Interface mutations in a nanobody against a bacterial S-adenosylmethionine tRNA ribosyltransferase

The starting design was a 123-residue nanobody (VHH) that sat with all three CDR loops against a largely helical face of bacterial S-adenosylmethionine tRNA ribosyltransferase, possibly a single domain of the enzyme. All structures and outcomes here were computed from models of the interface, and none was measured.

Target: MNDPRLKLKNAIRTLLDERGDGKTICPSEAARAAAGSDKRGDWEPLMPTVREAAVALAASGEIVITQQGEPVDGRTARGPIRLRRS

Starting design: QVQLVESGGGLAQAGGSLRLSCAASGRTSDINNVAWFRQPPGKEREFVAAGSLLTDNTYYADSVKGRFTISRDNAKNTVYLQMNSLKPEDTAVYYCAAWVGIITTRSEDWNYWGQGTQVTVSS

Predicted starting complex, target first:
């Protein structure tokens, strides 16, 4: 049951579903949800795993990783990114 | 879907202990956090404790802090509430709840619920 990458992939999926078609989330929203906390020290350590989860979902075609509305490669993009359903 | 089933309720004397269990089944990867709520007789459902299924983050209502402990057993897909130093005021139906979002104390935020287990503490 305790697979962090799978849980973070599912957090991304569920948050996007709740947000609605065409809307985006930031990766920290998934990290906060998984940690159960908005405190930076509680969720920030999850951010590398959230990024891995997002890259996997993008590779499978489930989501698009964007910067300023444009698709980017989540493995190499620098700076803040957004996630949306494909 | 996720199914939650509480167990372990019953009758206790003041100062005693009980351990509640919340067994989760179904698509448990769809939930991130589990909470215990309780409904005392004639009162609204109130927050007791919550924990992350992924991290060690926990949160307790002030009225139970230091007496109750939330924990989990990943192999059994089960979350526990250890209730020590019980008081008559702890008498309530205890509910397990879960969802994907952050831990909140608002019962309306949580979307999966068990059926509840009665805890009765006599003086």
């Amino acid at each position: 049951m305790n697979d962090p990458r799978l849980k973070l992939k599912n957090a991304i999926r569920t948050l996007l579903d709740e947000r609605g078609d065409g809307k985006t989330i930031c990766p920290s929203e998934a990290a906060r949800a998984a940690a159960g906390s908005d405190k930076r020290g509680d969720w920030e350590p999850l951010m590398p795993t959230v990024r891995e989860a997002a890259v996997a979902l993008a590779a499978s075609g489930e989501i698009v990783i964007t910067q300023q509305g444009e698709p980017v490669d989540g493995r190499t993009a620098r700076g803040p990114i957004r996630l949306r359903r494909s | 879907q996720v199914q939650l089933v509480e167990s372990g309720g019953g009758l206790a004397q003041a100062g005693g202990s009980l351990r509640l269990s919340c067994a989760a089944s179904g698509r448990t990867s769809d939930i991130n956090n589990v909470a215990w709520f309780r409904q005392p007789p004639g009162k609204e459902r109130e927050f007791v404790a919550a924990g992350s299924l992924l991290t060690d983050n926990t949160y307790y209502a002030d009225s139970v802090k230091g007496r109750f402990t939330i924990s989990r057993d990943n192999a059994k897909n089960t979350v526990y509430l250890q209730m020590n130093s019980l008081k008559p005021e702890d008498t309530a139906v205890y509910y397990c709840a879960a969802w994907v979002g952050i831990i909140t104390t608002r019962s309306e935020d949580w979307n999966y619920w068990g059926q509840g287990t009665q805890v009765t503490v006599s003086s």

Residues were numbered sequentially along each chain, without an antibody scheme. CDR1 hydrogen-bonded to Lys7 and Asn10 in the target's first helix. CDR1 and CDR2 also bonded to the backbone of a helical alanine stretch, target Ala33 to Ala35, while CDR3 reached the following loop at Gly36. Each trial was built on, and compared with, the best design so far, called the parent.

1. The first trial combined p.Asn32Tyr + p.Val100Leu. Binder Asn32 (CDR1) had rested on target Ala33 and Ala34, and Val100 (CDR3) on target Ala11 and Thr14. Predicted affinity was lower, and the starting design remained the parent. No reliable pose emerged. Both replacements were larger, so either could have crowded the helices.

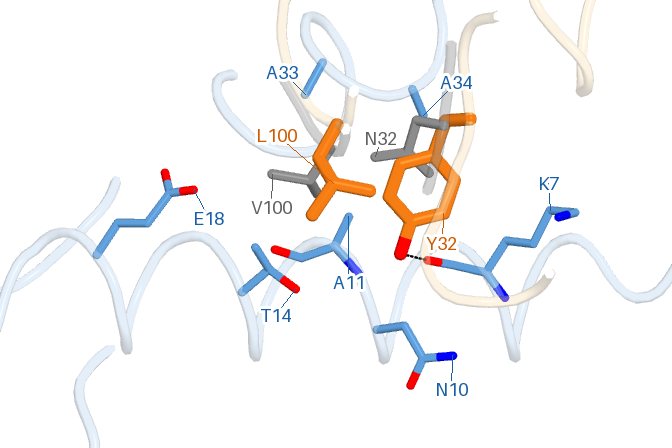
Close-up of p.Asn32Tyr + p.Val100Leu near target Ala11, Thr14, Ala33 and Ala34, with old side chains gray, new ones orange and target residues blue. In every panel, a dashed line is a polar contact in that particular model; the discussion ignores those that don't recur across predictions.

2. In p.Asn57Val + p.Ile103Leu, binder Asn57 (CDR2) had bonded to the backbone of target Ala35 and touched Asp42. Ile103 (CDR3) had lain against target Gly36, joined backbone to backbone. The pair was superior by the score and became the parent. Val57 contacted target Ser37 and Asp42, while Leu103 stayed on Gly36 without the bond. Binder Thr55 and Tyr59 gained bonds to the backbone of target Ala35 and Gly36, respectively, perhaps compensating for those lost. Neither mutation could be credited alone.

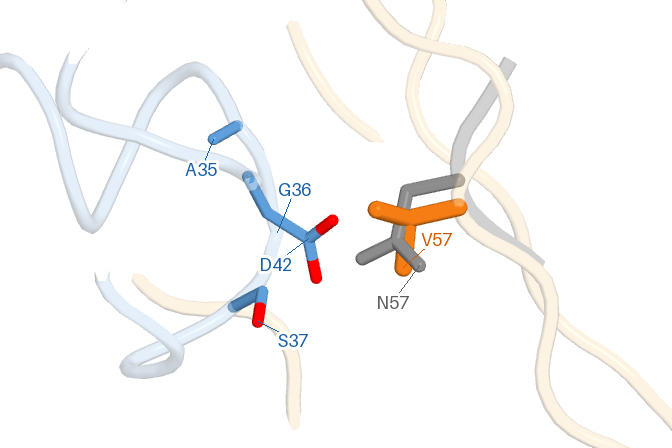
Close-up of p.Asn57Val with target Ala35, Gly36, Ser37 and Asp42.

3. Next came p.Leu53Val + p.Val100His. Binder Leu53 (CDR2) had only grazed target Lys7, whereas Val100 had contacted target Asn10, Ala11 and Thr14. Predicted affinity was much lower, and the pair was dropped. The variant could not be placed with confidence. A polar ring may have fitted poorly against the helix, but shortening residue 53 could also have been responsible.

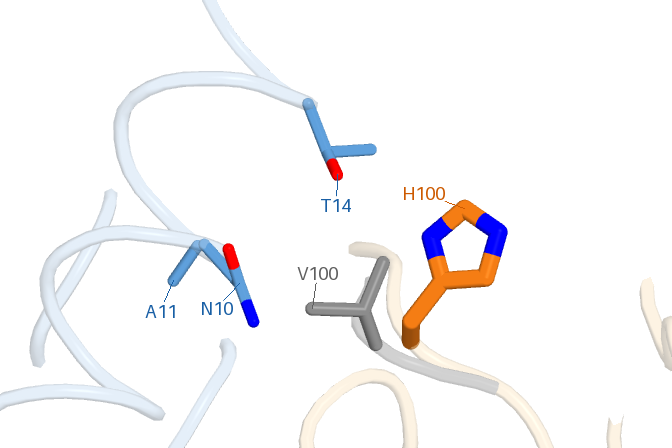
Close-up of p.Val100His with target Asn10, Ala11 and Thr14.

4. The mutation p.Asn32Ala shortened a CDR1 side chain that had leaned on target Ala34. Predicted affinity was much higher, making this the new parent. Ala32 kept that contact. In CDR3, Val100 traded target Asn10 and Thr14 for Ala33, Gly101 formed a backbone-to-backbone bond with Ala33, and Ile102 gained contact with target Arg32, although Tyr59 in the binder lost its bond. A methyl group probably suited the nonpolar surface better than an amide and let CDR3 settle against the alanine stretch.

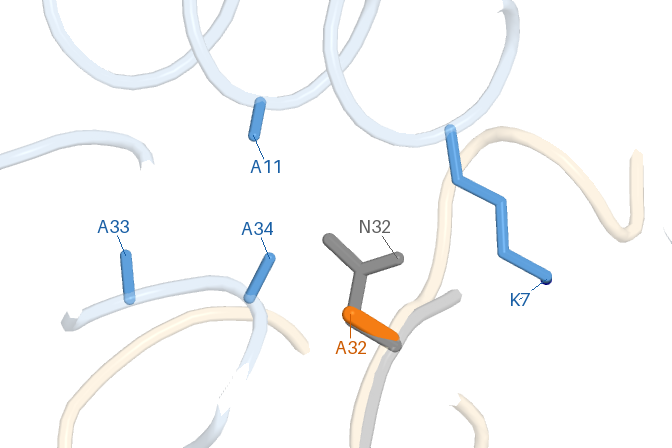
Close-up of p.Asn32Ala with target Lys7, Ala11, Ala33 and Ala34.

5. Binder Ser52 (CDR2), hydrogen-bonded to the backbone of target Ala34, was replaced in p.Ser52Phe. By the score the variant was far inferior, and it was discarded. It had no dependable pose. Phenylalanine lacked the hydroxyl and was probably too large for a site so close to the target's main chain.

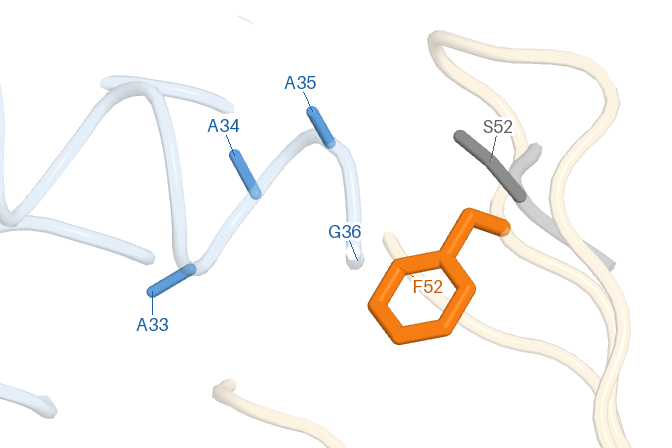
Close-up of p.Ser52Phe with target Ala33 to Gly36.

6. The pair p.Asp30Trp + p.Val100Arg altered binder Asp30 (CDR1), which had bonded to target Asn10, and Val100, then touching target Ala11 and Ala33. The parent was kept, as predicted affinity was far lower. The binding arrangement was left uncertain. Losing a polar partner for Asn10 or putting a long, charged side chain between alanines could each have explained this.

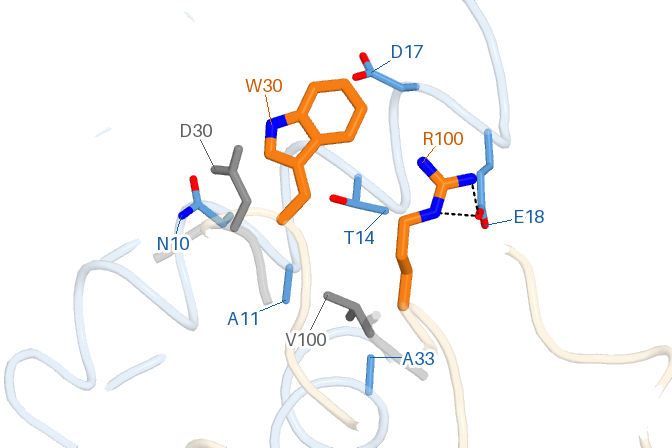
Close-up of p.Asp30Trp + p.Val100Arg with target Asn10, Ala11, Thr14 and Ala33.

7. With p.Leu53Ile, an isomer replaced a binder residue that had merely brushed target Asn2 and Lys7. The variant proved far inferior by the score and was set aside. Ile53 still skimmed Lys7, but binder Val100 and Gly101 lost their hold on target Ala33, and Thr55 left target Leu46. Gains elsewhere, including the restored Tyr59 bond, did not compensate. Leucine may have supported the surrounding loops in a way that a side chain branched nearer the backbone could not.

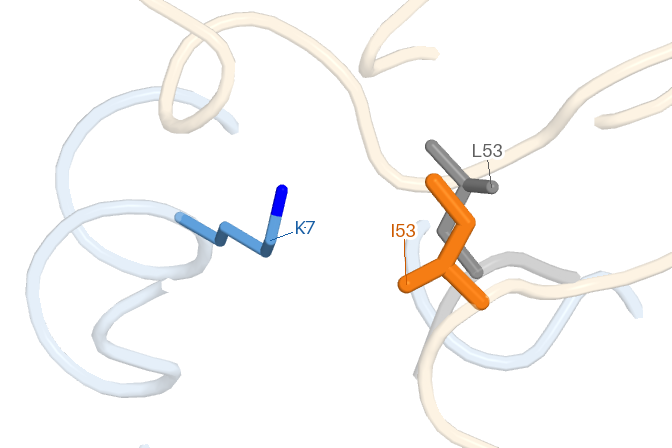
Close-up of p.Leu53Ile with target Lys7.

8. Two CDR2 residues changed in p.Leu53Pro + p.Val57Ser: Leu53, at the fringe of target Asn2 and Lys7, and Val57, set against target Ser37 and Asp42. Much lower predicted affinity ruled the pair out. The nanobody adopted a different pose, with Ser57 against target Pro48 and Arg51 and Pro53 making no consistent contact. Proline may have distorted the loop, although the loss of valine's packing could also have mattered.

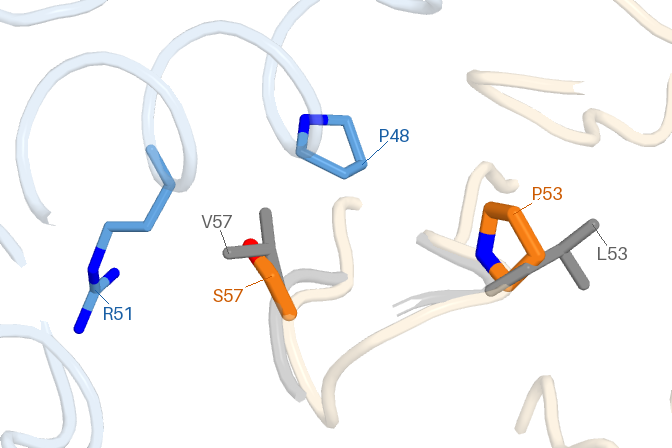
Close-up of p.Leu53Pro + p.Val57Ser with target Pro48 and Arg51, the old binder laid onto the new pose.

9. The mutation p.Ala32Tyr put a ring where the binder's methyl group had met target Ala34. Predicted affinity was far lower, so alanine was retained. No convincing complex was obtained. Together with trials 1 and 4, this suggested that position 32 had room for only a small side chain.

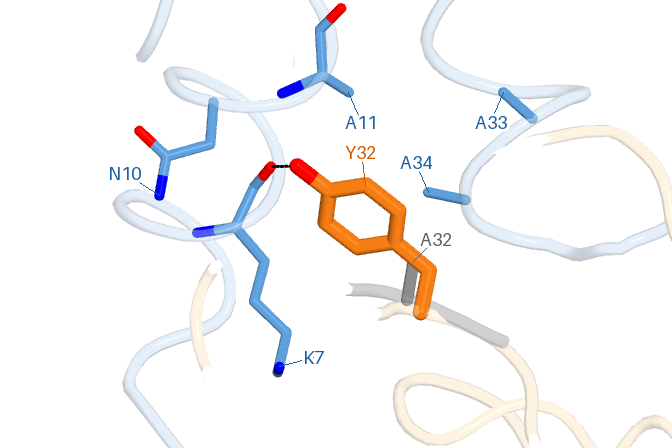
Close-up of p.Ala32Tyr with target Lys7, Ala11, Ala33 and Ala34.

10. Binder Ser29 (CDR1), changed in p.Ser29Tyr, had touched target Leu6 and bonded to Asn10 through both backbone and side chain. The result was inferior by the score, and serine stayed. Tyr29 kept the Leu6 contact and the backbone bond and reached target Asp3, while framework Asn77 bonded to the backbone of target Met1. These additions apparently did not repay the lost side-chain bond to Asn10.

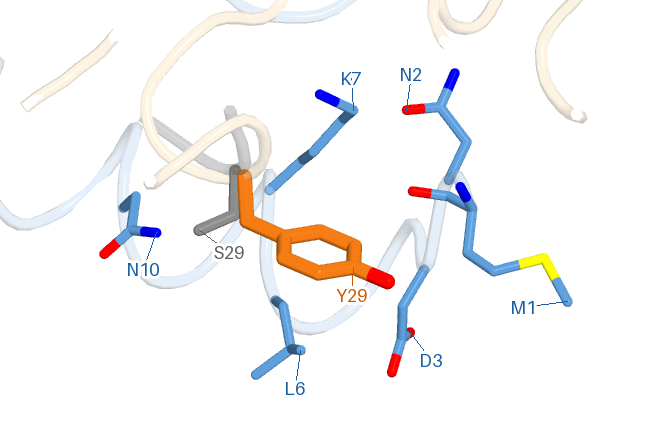
Close-up of p.Ser29Tyr with target Asp3, Leu6, Lys7 and Asn10.

11. In CDR3, p.Ile102Thr + p.Leu103Gly replaced Ile102, which had spanned target Arg32, Gly36, Ser37 and Asp38, and Leu103, which lay on Gly36 and by now shared a backbone bond with it. Predicted affinity was much lower, and the parent stood. The binder shifted to another pose, with Thr102 on target Asn2 and Gly103 just reaching Lys7. Removing so much nonpolar surface probably released CDR3 from the target loop.

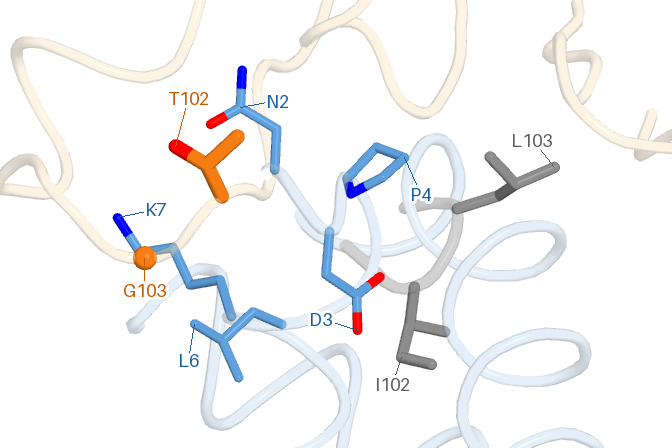
Close-up of p.Ile102Thr + p.Leu103Gly with target Asn2 and Lys7, the old binder laid onto the new pose.

12. The single mutation p.Leu103Tyr enlarged the binder side chain covering target Gly36. It was far inferior by the score and was not kept. The backbone bond survived, but neither Tyr103 nor its neighbour Ile102 packed against Gly36. The rigid ring probably fitted this turn less closely than leucine.

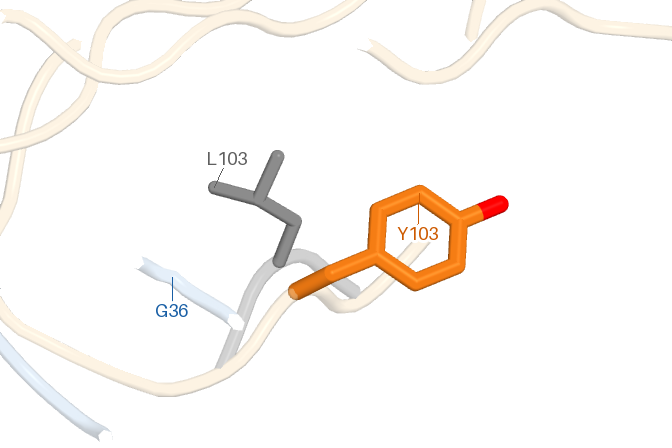
Close-up of p.Leu103Tyr with target Gly36.

13. In p.Ser29Leu + p.Leu53Tyr, binder Ser29 had engaged target Leu6 and Asn10, and Leu53 had lightly touched target Asn2 and Lys7. This combination had far lower predicted affinity and was abandoned. Its placement on the target was unresolved. Leu29 could not supply serine's side-chain bond, and Tyr53 may have disturbed the loops, but their effects were not separated.

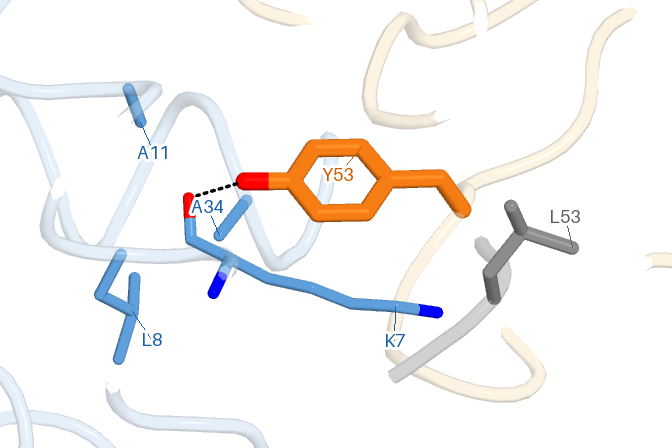
Close-up of p.Leu53Tyr with target Lys7, Leu8, Ala11 and Ala34.

14. The mutation p.Thr55Val swapped a hydroxyl for a methyl in CDR2, where Thr55 had bonded to the backbone of target Ala35 and contacted Ala35 and Leu46. Predicted affinity was higher, and the variant took over as parent. Val55 kept both contacts without the bond. Binder Ser52 gained contact with target Ala35, while Val100 left target Ala11. A fully nonpolar side chain of the same shape probably suited this alanine and leucine patch enough to outweigh the lost bond.

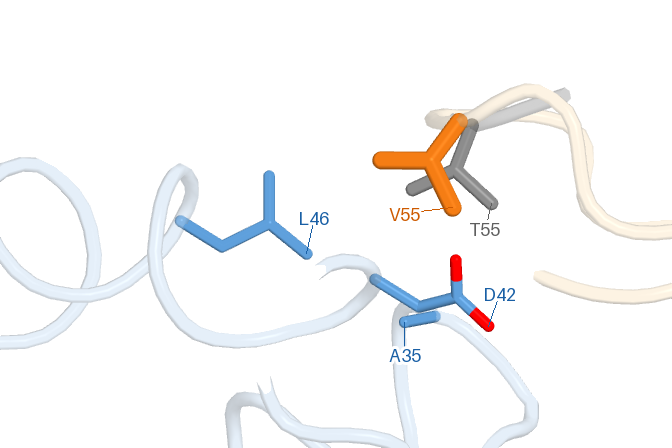
Close-up of p.Thr55Val with target Ala35, Asp42 and Leu46.

15. The pair p.Val57Leu + p.Val100Lys lengthened binder Val57, which had rested on target Ser37 and Asp42, and Val100, on target Ala33. By the score it was far inferior, leaving the parent unchanged. No trustworthy pose was found. A charge beside the alanine stretch was a plausible cause, though the added bulk at position 57 could have contributed.

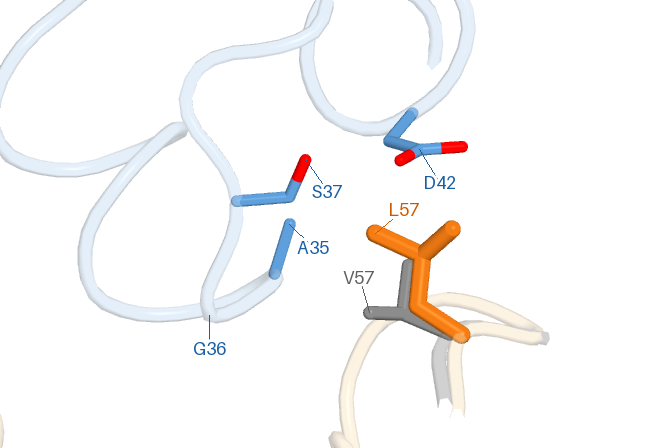
Close-up of p.Val57Leu with target Ala35, Gly36, Ser37 and Asp42, the variant laid onto the earlier design's pose.

16. In p.Leu54Ile + p.Leu103Asn, binder Leu54 (CDR2) had contacted target Pro4, Lys7 and Ala34, and Leu103 had covered and bonded to Gly36. Predicted affinity was lower, and both leucines were retained. Ile54 exchanged Pro4 for target Leu46, and Asn103 added a side-chain bond to the Gly36 backbone. However, binder Trp99 left target Thr14, and Ile102 left Gly36. The extra bond may have been worth less than the lost packing.

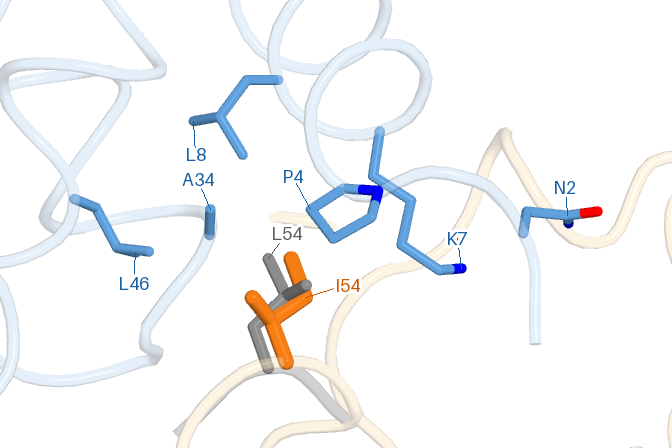
Close-up of p.Leu54Ile with target Pro4, Lys7, Ala34 and Leu46.

17. Charged residues were introduced by p.Ile31Glu + p.Ser52Arg. The backbone of binder Ile31 (CDR1) had bonded to target Lys7, while Ser52 had bonded to target Ala34 and touched Ala35. The variant was rejected, with much lower predicted affinity. It yielded no credible pose. Arginine, like phenylalanine, probably overfilled position 52, though the effect of Glu31 remained unknown.

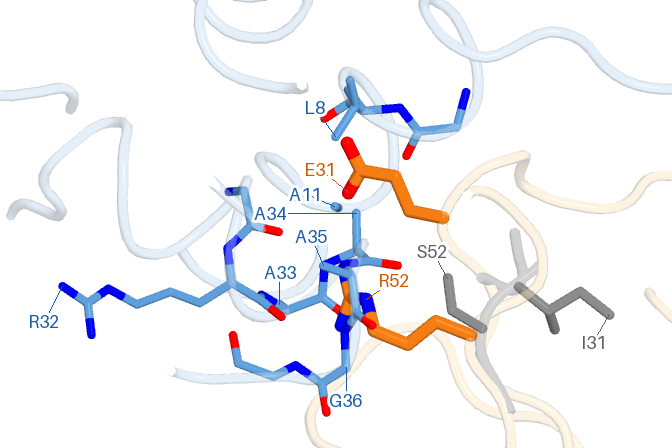
Close-up of p.Ile31Glu + p.Ser52Arg with target Lys7, Ala34 and Ala35, the variant laid onto the earlier design's pose.

18. In p.Val57Leu + p.Ile102Leu, binder Val57 had met target Ser37 and Asp42, and Ile102 had covered target Arg32 and Gly36 to Asp38. The pair was inferior by the score and was not adopted. Leu57 kept only Ser37, and Leu102 only Ser37 and Asp38. Binder Ser52 moved its bond from target Ala34 to Ala35. The original side chains, branched close to the backbone, seemed to fit better. Because Leu57 allowed a pose here, Lys100 was the likelier disruption in trial 15.

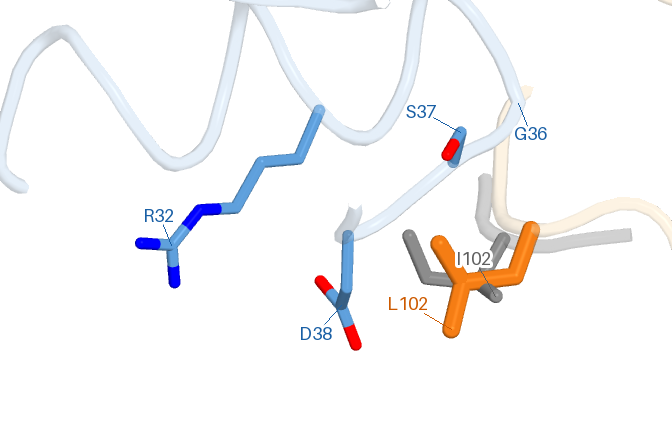
Close-up of p.Ile102Leu with target Arg32, Gly36, Ser37 and Asp38.

The best design came from trial 14 and carried p.Asn32Ala + p.Thr55Val + p.Asn57Val + p.Ile103Leu. Its predicted affinity was much higher than that of the starting design, and its interface was modelled with confidence.

Final design: QVQLVESGGGLAQAGGSLRLSCAASGRTSDIANVAWFRQPPGKEREFVAAGSLLVDVTYYADSVKGRFTISRDNAKNTVYLQMNSLKPEDTAVYYCAAWVGILTTRSEDWNYWGQGTQVTVSS

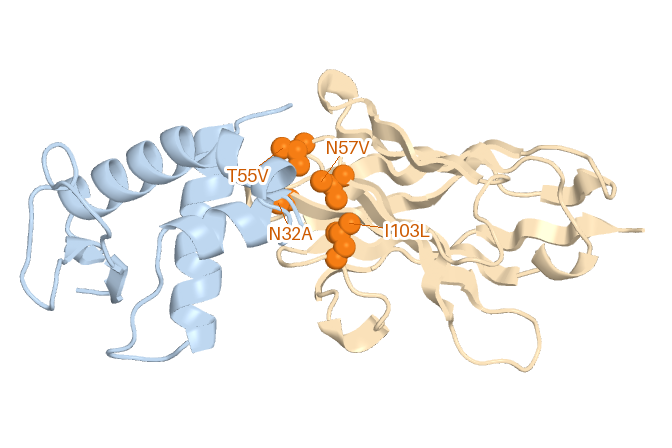
The whole final complex, with the target pale blue, the binder pale orange and side chains differing from the start shown as orange spheres.

Overall, the predictions favored a close fit around target Ala33 to Gly36, with backbone bonds from binder Gly101 and Leu103, side-chain bonds from Asn33 and Ser52, and a small Ala32. Aliphatic residues completed the fit: Leu54 between the helices, Val55 on target Ala35 and Leu46, and Val57, Ile102 and Leu103 along the target loop. On the first helix, they favored CDR1 backbone bonds to target Lys7 and short polar partners, Ser29 and Asp30, for target Asn10. Binder Leu53 was best kept despite its slight contact, as was Val100, although its larger replacements were tested only in pairs. The predictions disfavored aromatic rings at binder positions 29, 32, 52 and 103, and every variant that brought a long, charged side chain to the alanine stretch.